Target, riboflavin kinase from Bacteroidota: MKVEAVIKQGHGVASGKAKDPRYPKGTLQAQSQHFSQKGLDLSPYFLGTINLDIAPFSFKILHPKHFLENINWSRFIPPENFYFFDVSLHINENSYKGLIYMPDPATKAEHFQNPTILELLLPKIDGLNYGDAVTIEVDDEQIELKKTLEKPDQK

Starting binder: MKELIKELKDLKEAYEKHGLEGNKSYFSLRWFLNQLEKNIDYTEEEFKAQIEYYEMILEKLIQ

Computed backbone of the complex, before any changes:
Amino acid sequence: MKVEAVIKQGHGVASGKAKDPRYPKGTLQAQSQHFSQKGLDLSPYFLGTINLDIAPFSFKILHPKHFLENINWSRFIPPENFYFFDVSLHINENSYKGLIYMPDPATKAEHFQNPTILELLLPKIDGLNYGDAVTIEVDDEQIELKKTLEKPDQK
Amino acid sequence: MKELIKELKDLKEAYEKHGLEGNKSYFSLRWFLNQLEKNIDYTEEEFKAQIEYYEMILEKLIQ
């Protein structure tokens, strides 16, 4: 399924731009060795996330590509679960394969996220700007993207 | 360090005064305080980061 999305500025916690002294190189770098120990290698990706607004769509988790449970990656917060889904980002005439990176909302203790925001792990892509429109393609067996059937709330 | 631990405990009480005991951030804060009782070493800079983070979340929750 293909959905149009808009590139949004994130909080910079994944990449370390937030300058959190607990995670000087970002949360993603701190987590990556724990993911690797569970068989998920993030070395193909830039160590940061691209934040995409998929509104008016939302997501429903089906059968994730990877579901990593009880990851004790930080001495400052309780263990967390992580979902990953296959995704392709299409911009102009180029296509980039990666993963949707989704800390499990049920175990996430920090960093509130709007439920229409997806975080993508992708190879480094030059020329992306906040506000750029892109198309993402997901595996409908892994994750469902759907519009609400309710009357639109534009707030 | 004792002053920083007191600040963190005072922050926990501030969450409670605002009725935020059901919030995931409050549970994380309680979990962290329990780690301290287990003699897990943290630096003063790490403590200050924890305090600042929970203060930021509390401010967002009460706005």
């Amino acid at each position: 399924m293909k959905v149009e999305a808009v590139i949004k500025q994130g909080h910079g916690v994944a990449s370390g731009k937030a300058k959190d002294p607990r995670y000087p190189k970002g949360t993603l770098q701190a987590q990556s060795q724990h993911f690797s120990q569970k068989g998920l290698d993030l070395s193909p990706y830039f160590l940061g996330t691209i934040n995409l607004d998929i509104a008016p769509f939302s997501f429903k988790i089906l059968h994730p590509k990877h579901f990593l449970e009880n990851i004790n990656w930080s001495r400052f917060i309780p263990p967390e679960n992580f979902y990953f889904f296959d995704v392709s980002l299409h911009i102009n005439e180029n296509s980039y394969k990666g993963l949707i990176y989704m800390p499990d909302p049920a175990t996430k203790a920090e960093h509130f996220q709007n439920p229409t925001i997806l975080e993508l792990l992708l190879p480094k892509i030059d020329g992306l700007n906040y506000g750029d429109a892109v198309t993402i393609e997901v595996d409908d067996e892994q994750i469902e993207l759907k519009k609400t059937l309710e009357k639109p709330d534009q707030k | 360090m004792k002053e920083l631990i007191k600040e963190l405990k005072d922050l926990k009480e501030a969450y409670e005064k605002h009725g935020l005991e059901g919030n995931k951030s409050y549970f994380s804060l309680r979990w962290f305080l329990n780690q301290l009782e287990k003699n897990i070493d943290y630096t003063e800079e790490e403590f200050k980061a924890q305090i600042e983070y929970y203060e930021m979340i509390l401010e967002k929750l009460i706005q």

Every structure and every effect on binding described here is a computational prediction, not a measurement.

## Mutant 1: position 31

W31→Y replaces a tryptophan in the binder's second helix that rests against target residues R75, F76, I77 and P78. The swap is predicted to impair binding, so the starting design remains the incumbent, the best design so far. No reliable bound arrangement emerges. Tyrosine's smaller, more polar ring probably cannot cover this stretch of loop as the indole does.

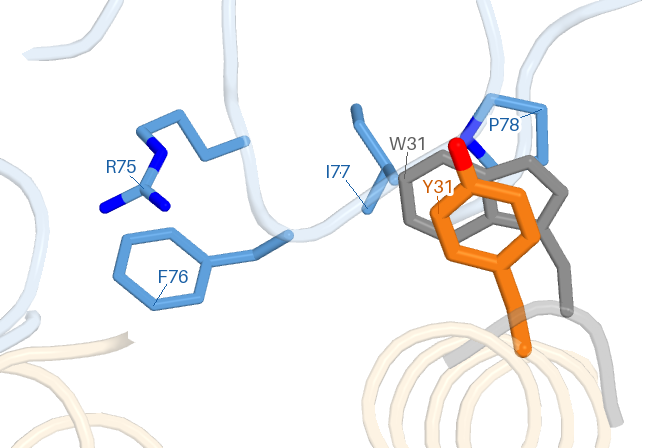
W31→Y beside target R75, F76, I77 and P78, with the old side chain gray, the new one orange and target residues blue. These views use one predicted model apiece and draw its polar contacts as dashes; some don't hold up in repeat predictions, and the text doesn't count them.

## Mutant 2: positions 25 and 50

In S25→I + Q50→W, the outgoing serine only grazes target A109. The glutamine, in helix 3, hydrogen-bonds to target R22 and the backbone of F76, and also packs against F76. The predicted effect is negative, and the pair is dropped. The mutant's placement is uncertain. Trading a hydrogen-bonding amide for a bulky ring is a plausible cause, but the isoleucine may also contribute.

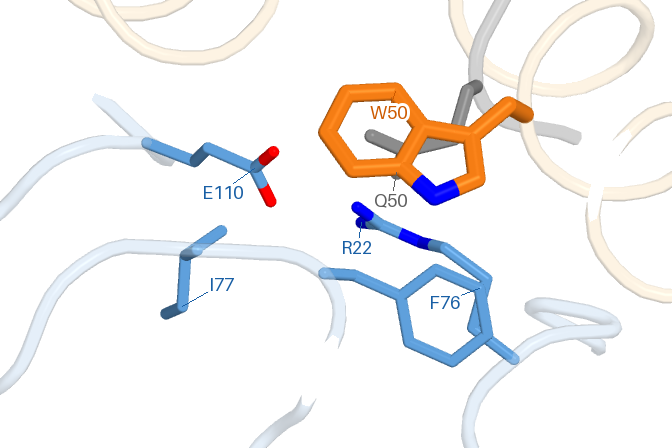
Q50→W with target R22, F76, I77 and E110.

## Mutant 3: position 37

E37→A removes a helix 2 glutamate with no lasting target contact. Predicted binding is essentially unchanged, and the incumbent stays. Alanine makes no contact either, and although binder Y53 loses its packing against target H111, that contact appears dispensable.

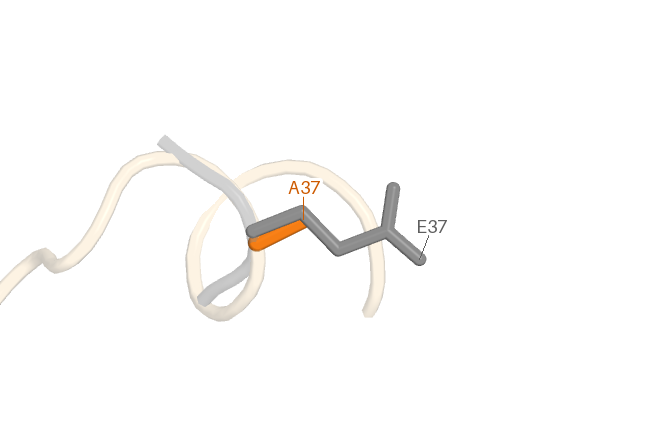
E37→A, with no target residue near enough to draw.

## Mutant 4: position 50

Q50→K alters only the glutamine that links target R22 and F76. This is predicted to diminish binding and is not kept. There is no trustworthy complex to inspect, but lysine cannot accept hydrogen bonds as glutamine can, and its positive charge probably repels R22.

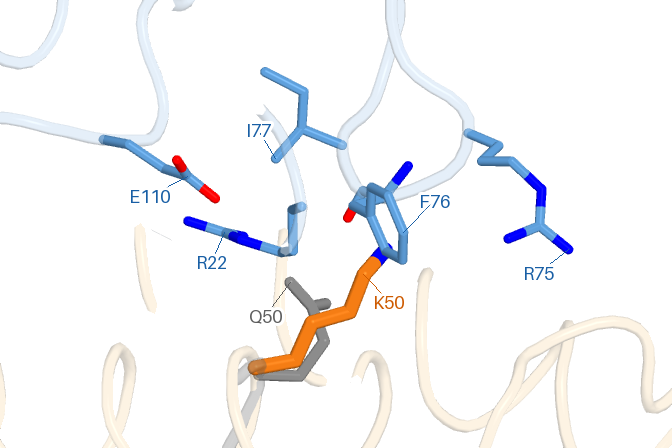
Q50→K laid onto the earlier design's pose, with target R22, R75, F76, I77 and E110.

## Mutant 5: positions 32, 41 and 46

F32→K + D41→N + E46→L changes residues around target R75 and F76. Binder F32 packs against F76, and the backbone of loop residue D41 hydrogen-bonds to R75. E46, in helix 3, forms a salt bridge with R75 and leans on F76.

The combination is predicted to impair binding and is discarded. It yields no dependable docking. Removing negative charge near an arginine and putting lysine beside a phenylalanine both look costly, though their shares cannot be separated.

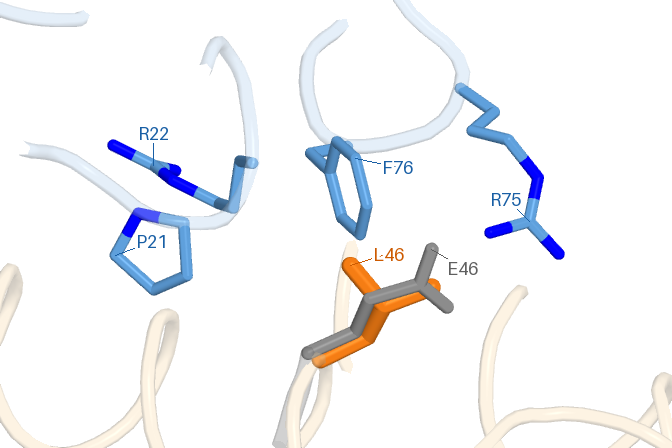
E46→L laid onto the earlier design's pose, with target P21, R22, R75 and F76.

## Mutant 6: positions 7, 28 and 52

In E7→Q + S28→T + E52→L, neither glutamate has a steady target contact, while the helix 2 serine brushes target F76, I77, P78 and A109. Together the swaps are predicted to improve binding, making this mutant the incumbent.

Binder T28 now packs against target I77, and binder L52 against target P21, while Q7 stays out of contact. Added nonpolar packing may outweigh the loss of Q50's hydrogen bond to target F76 and Y53's contact with target H111, but no swap can be credited alone.

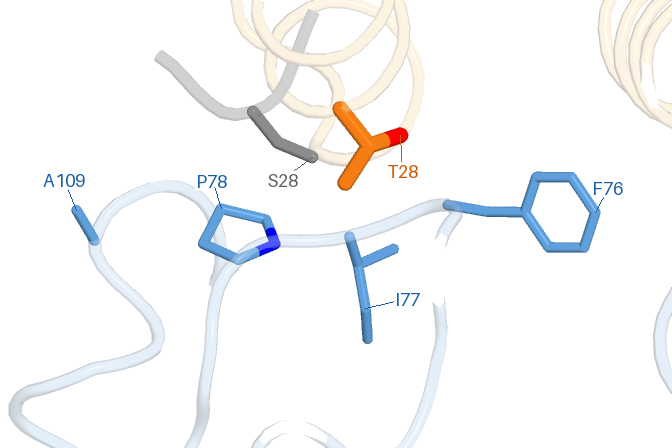
S28→T with target F76, I77, P78 and A109.

## Mutant 7: position 24

K24→G removes a helix 2 side chain that, in the incumbent, only skims target K108. The predicted effect is positive, and the glycine is carried forward.

G24 lightly touches target A109 and E110. Binder F27 gains packing against A109, while binder Q50 loses its hydrogen bond to target R22. Removing a long, positive side chain near another lysine may let the helix settle against this loop.

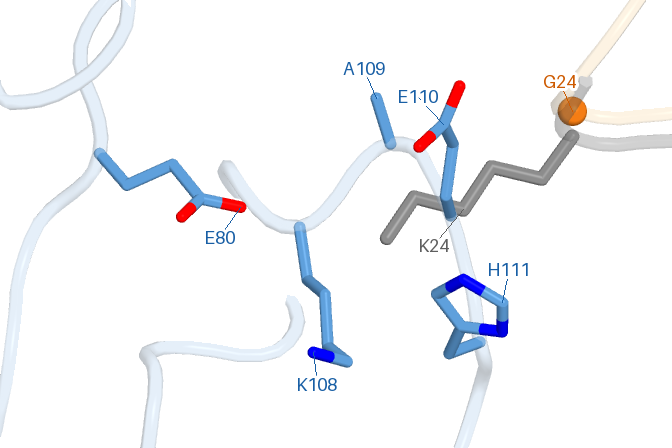
K24→G with target E80, K108, A109, E110 and H111.

## Mutant 8: position 17

K17→A shortens a helix 1 lysine that has no persistent target contact. The predicted effect is neutral, so the lysine stays. Alanine is likewise out of contact, suggesting that the interface asks little of this position.

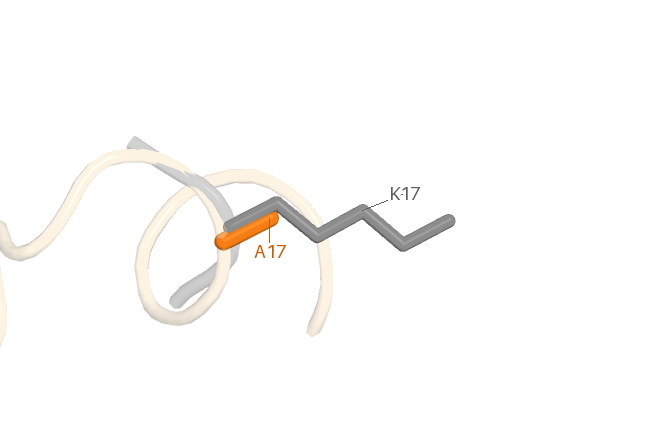
K17→A, with no target residue within drawing range.

## Mutant 9: position 4

L4→Y replaces another helix 1 residue lying away from the interface. It is predicted to boost binding, and the tyrosine joins the incumbent. Y4 makes no steady target contact either, so the contacts do not explain the gain. An indirect effect on the binder's fold is one possibility.

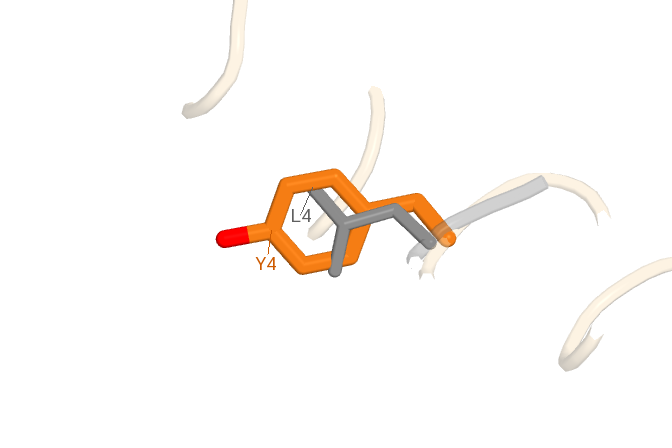
L4→Y, with no target residue close enough to show.

## Mutant 10: position 40

I40→V trims a binder loop residue that makes no regular contact with the target. Binding is predicted to stay much the same, and isoleucine is retained. Valine also stays clear of the target, as might be expected of so conservative a swap.

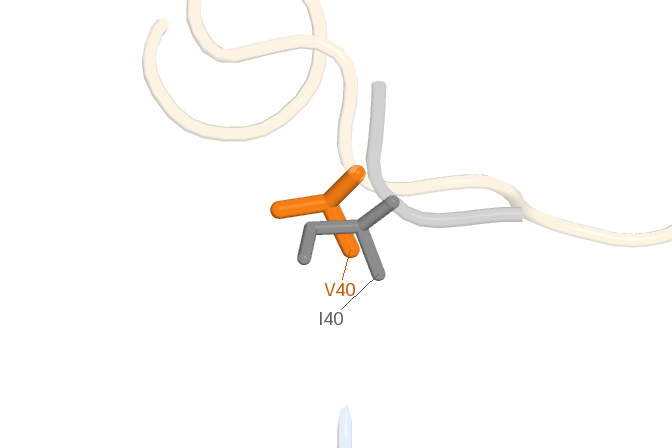
I40→V, with no target residue near enough to appear.

## Mutant 11: positions 50 and 52

Q50→E + L52→E introduces acids into helix 3, where the glutamine packs against target F76 and the leucine against target P21. The pair has little predicted effect, and the incumbent holds.

Both glutamates preserve that packing, and E50 adds a salt bridge to target R22, while binder Y42 loses contact with F76. Gains and losses may cancel; a new salt bridge does not guarantee a better prediction.

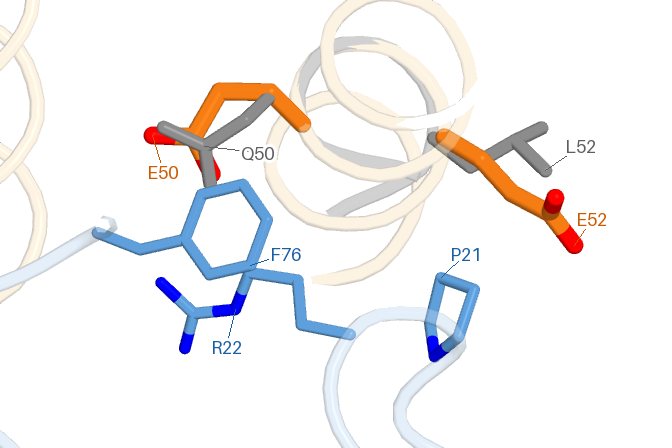
Q50→E + L52→E with target P21, R22 and F76.

## Mutant 12: position 32

F32→H changes the helix 2 ring that sits against target F76. The swap is predicted to impair binding severely and is rejected. Histidine hardly reaches F76. Its smaller, polar ring is probably a poor substitute in a hydrophobic contact between phenylalanines.

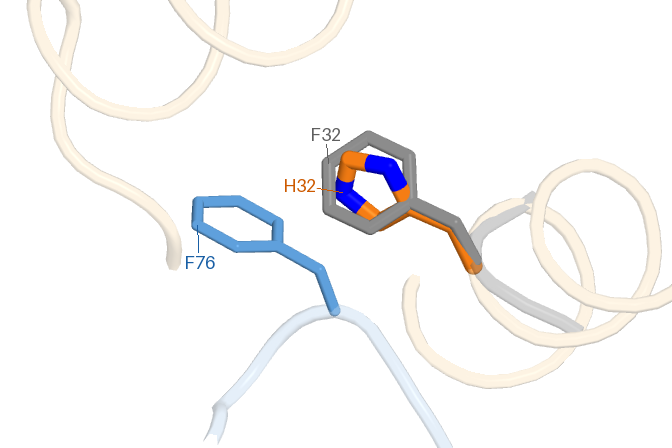
F32→H with target F76.

## Mutant 13: position 52

L52→R puts a charged side chain in place of the leucine on target P21. Predicted binding is about level with the incumbent, which keeps leucine. Arginine still packs against P21, as glutamate did in mutant 11. The aliphatic stem of a long side chain may be all this contact needs.

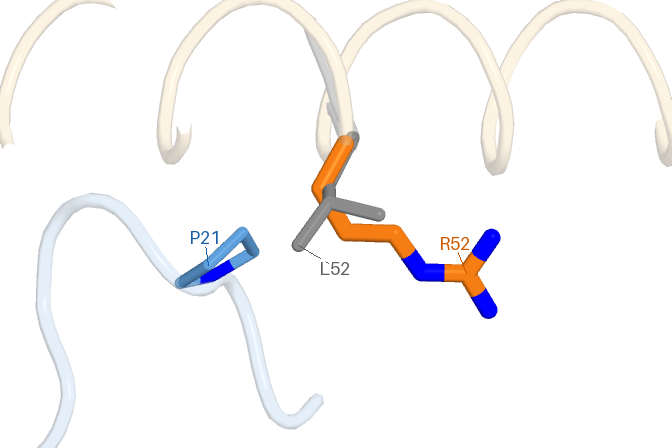
L52→R with target P21.

## Mutant 14: positions 32 and 53

In F32→Y + Y53→H, the phenylalanine is again the partner of target F76. Binder Y53, in helix 3, lies against target D20, P21, R22 and E110 and hydrogen-bonds to E110. The predicted effect is strongly negative, and neither swap is kept.

Y32 makes only glancing contact with target R75 and F76, and H53 retains just R22, through packing and a hydrogen bond. Binder Q50 gains packing on R22, while binder Y42 loses F76. Tyrosine's hydroxyl may disturb the fit at 32, and histidine seems too short to span the target loops at 53. Either could drive the loss.

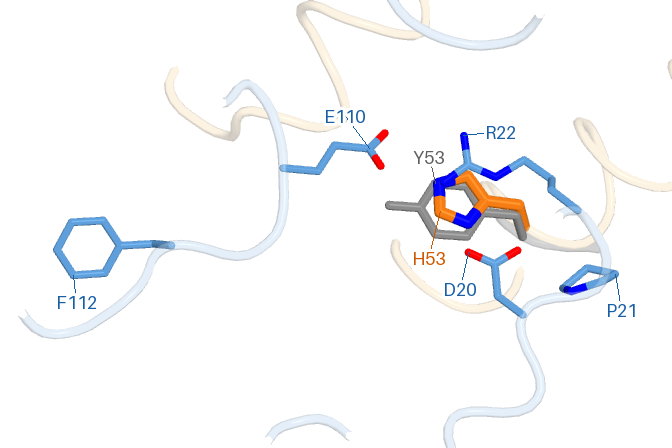
Y53→H with target D20, P21, R22, E110 and F112.

## Mutant 15: positions 50 and 54

Q50→E + Y54→H replaces the glutamine packed against target F76 and a helix 3 tyrosine that just brushes target R22 and E110. The pair is predicted to improve binding and becomes the incumbent.

E50 keeps the F76 contact and forms a salt bridge with R22, whereas H54 has no steady target contact. Binder M56 gains packing against target P21, and binder Y42 loses F76. An acid plausibly suits R22, especially given the result with lysine. Yet the same bridge brought no net gain in mutant 11, so the credit belongs to the pair.

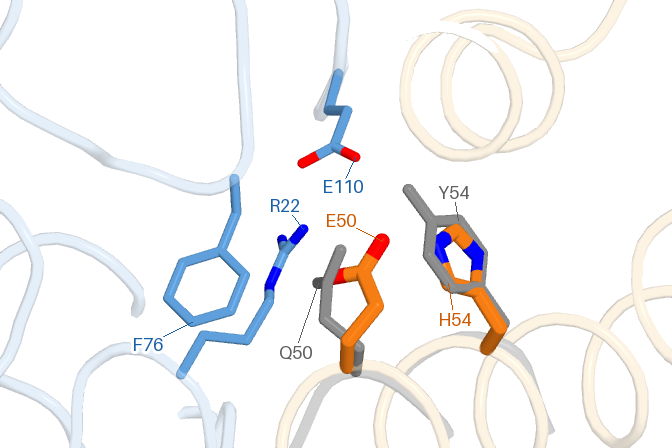
Q50→E + Y54→H with target R22, F76 and E110.

## Mutant 16: position 40

I40→R changes the binder loop isoleucine, which now grazes target R75. The predicted effect is negligible, and the incumbent stands. R40 brings a positive charge close to R75, but a flexible side chain at the interface's edge may let water soften the repulsion.

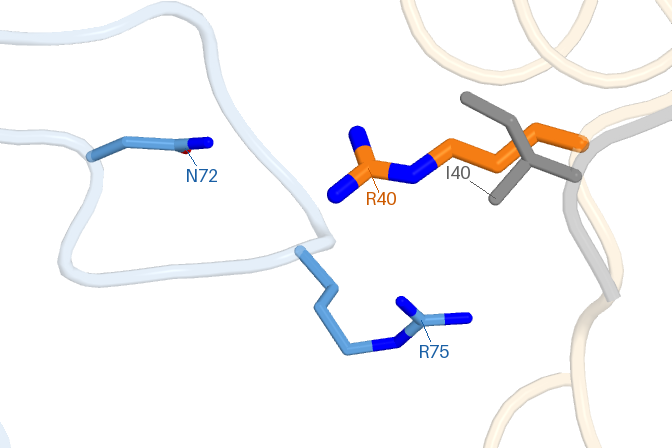
I40→R with target N72 and R75.

## What the predictions favor

The best design is mutant 15, carrying L4→Y + E7→Q + K24→G + S28→T + Q50→E + E52→L + Y54→H. It is predicted to bind far better than the start, with a confidently modelled interface.

Final binder: MKEYIKQLKDLKEAYEKHGLEGNGSYFTLRWFLNQLEKNIDYTEEEFKAEILYHEMILEKLIQ

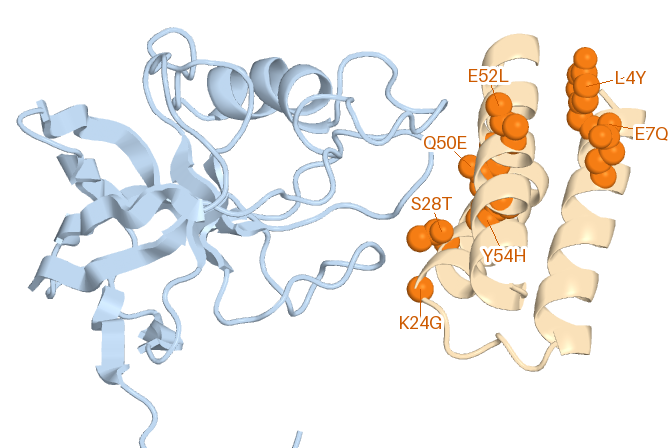
The whole final complex, with the target pale blue, the binder pale orange and side chains that differ from the start as orange spheres.

The predictions favor large aromatic side chains against the target's loop from R75 to P78: binder W31 along its length and F32 against F76. Binder Y53 reaches from the target's D20–R22 loop to E110, though it was never changed alone.

The target's arginines are met by acids and backbone hydrogen bonds. Binder E46 pairs with R75 and E50 with R22, both also packing against F76, while D41 and Y42 add hydrogen bonds to R75.

Around this core, the favored binder has glycine at 24, F27 against target P78 and A109, and T28 against target I77 and E110. Binder A49, L52 and M56 cover target P21, with position 52 also tolerating arginine. Positions 17, 37 and 40 seem permissive, whereas Y4 helps for reasons the contacts do not reveal.

The predictions argue against smaller or more polar rings at binder positions 31 and 32 and against lysine at 50. Less certainly, because these swaps came with others, they disfavor tryptophan at 50, a shorter ring at 53 and loss of the acid at 46.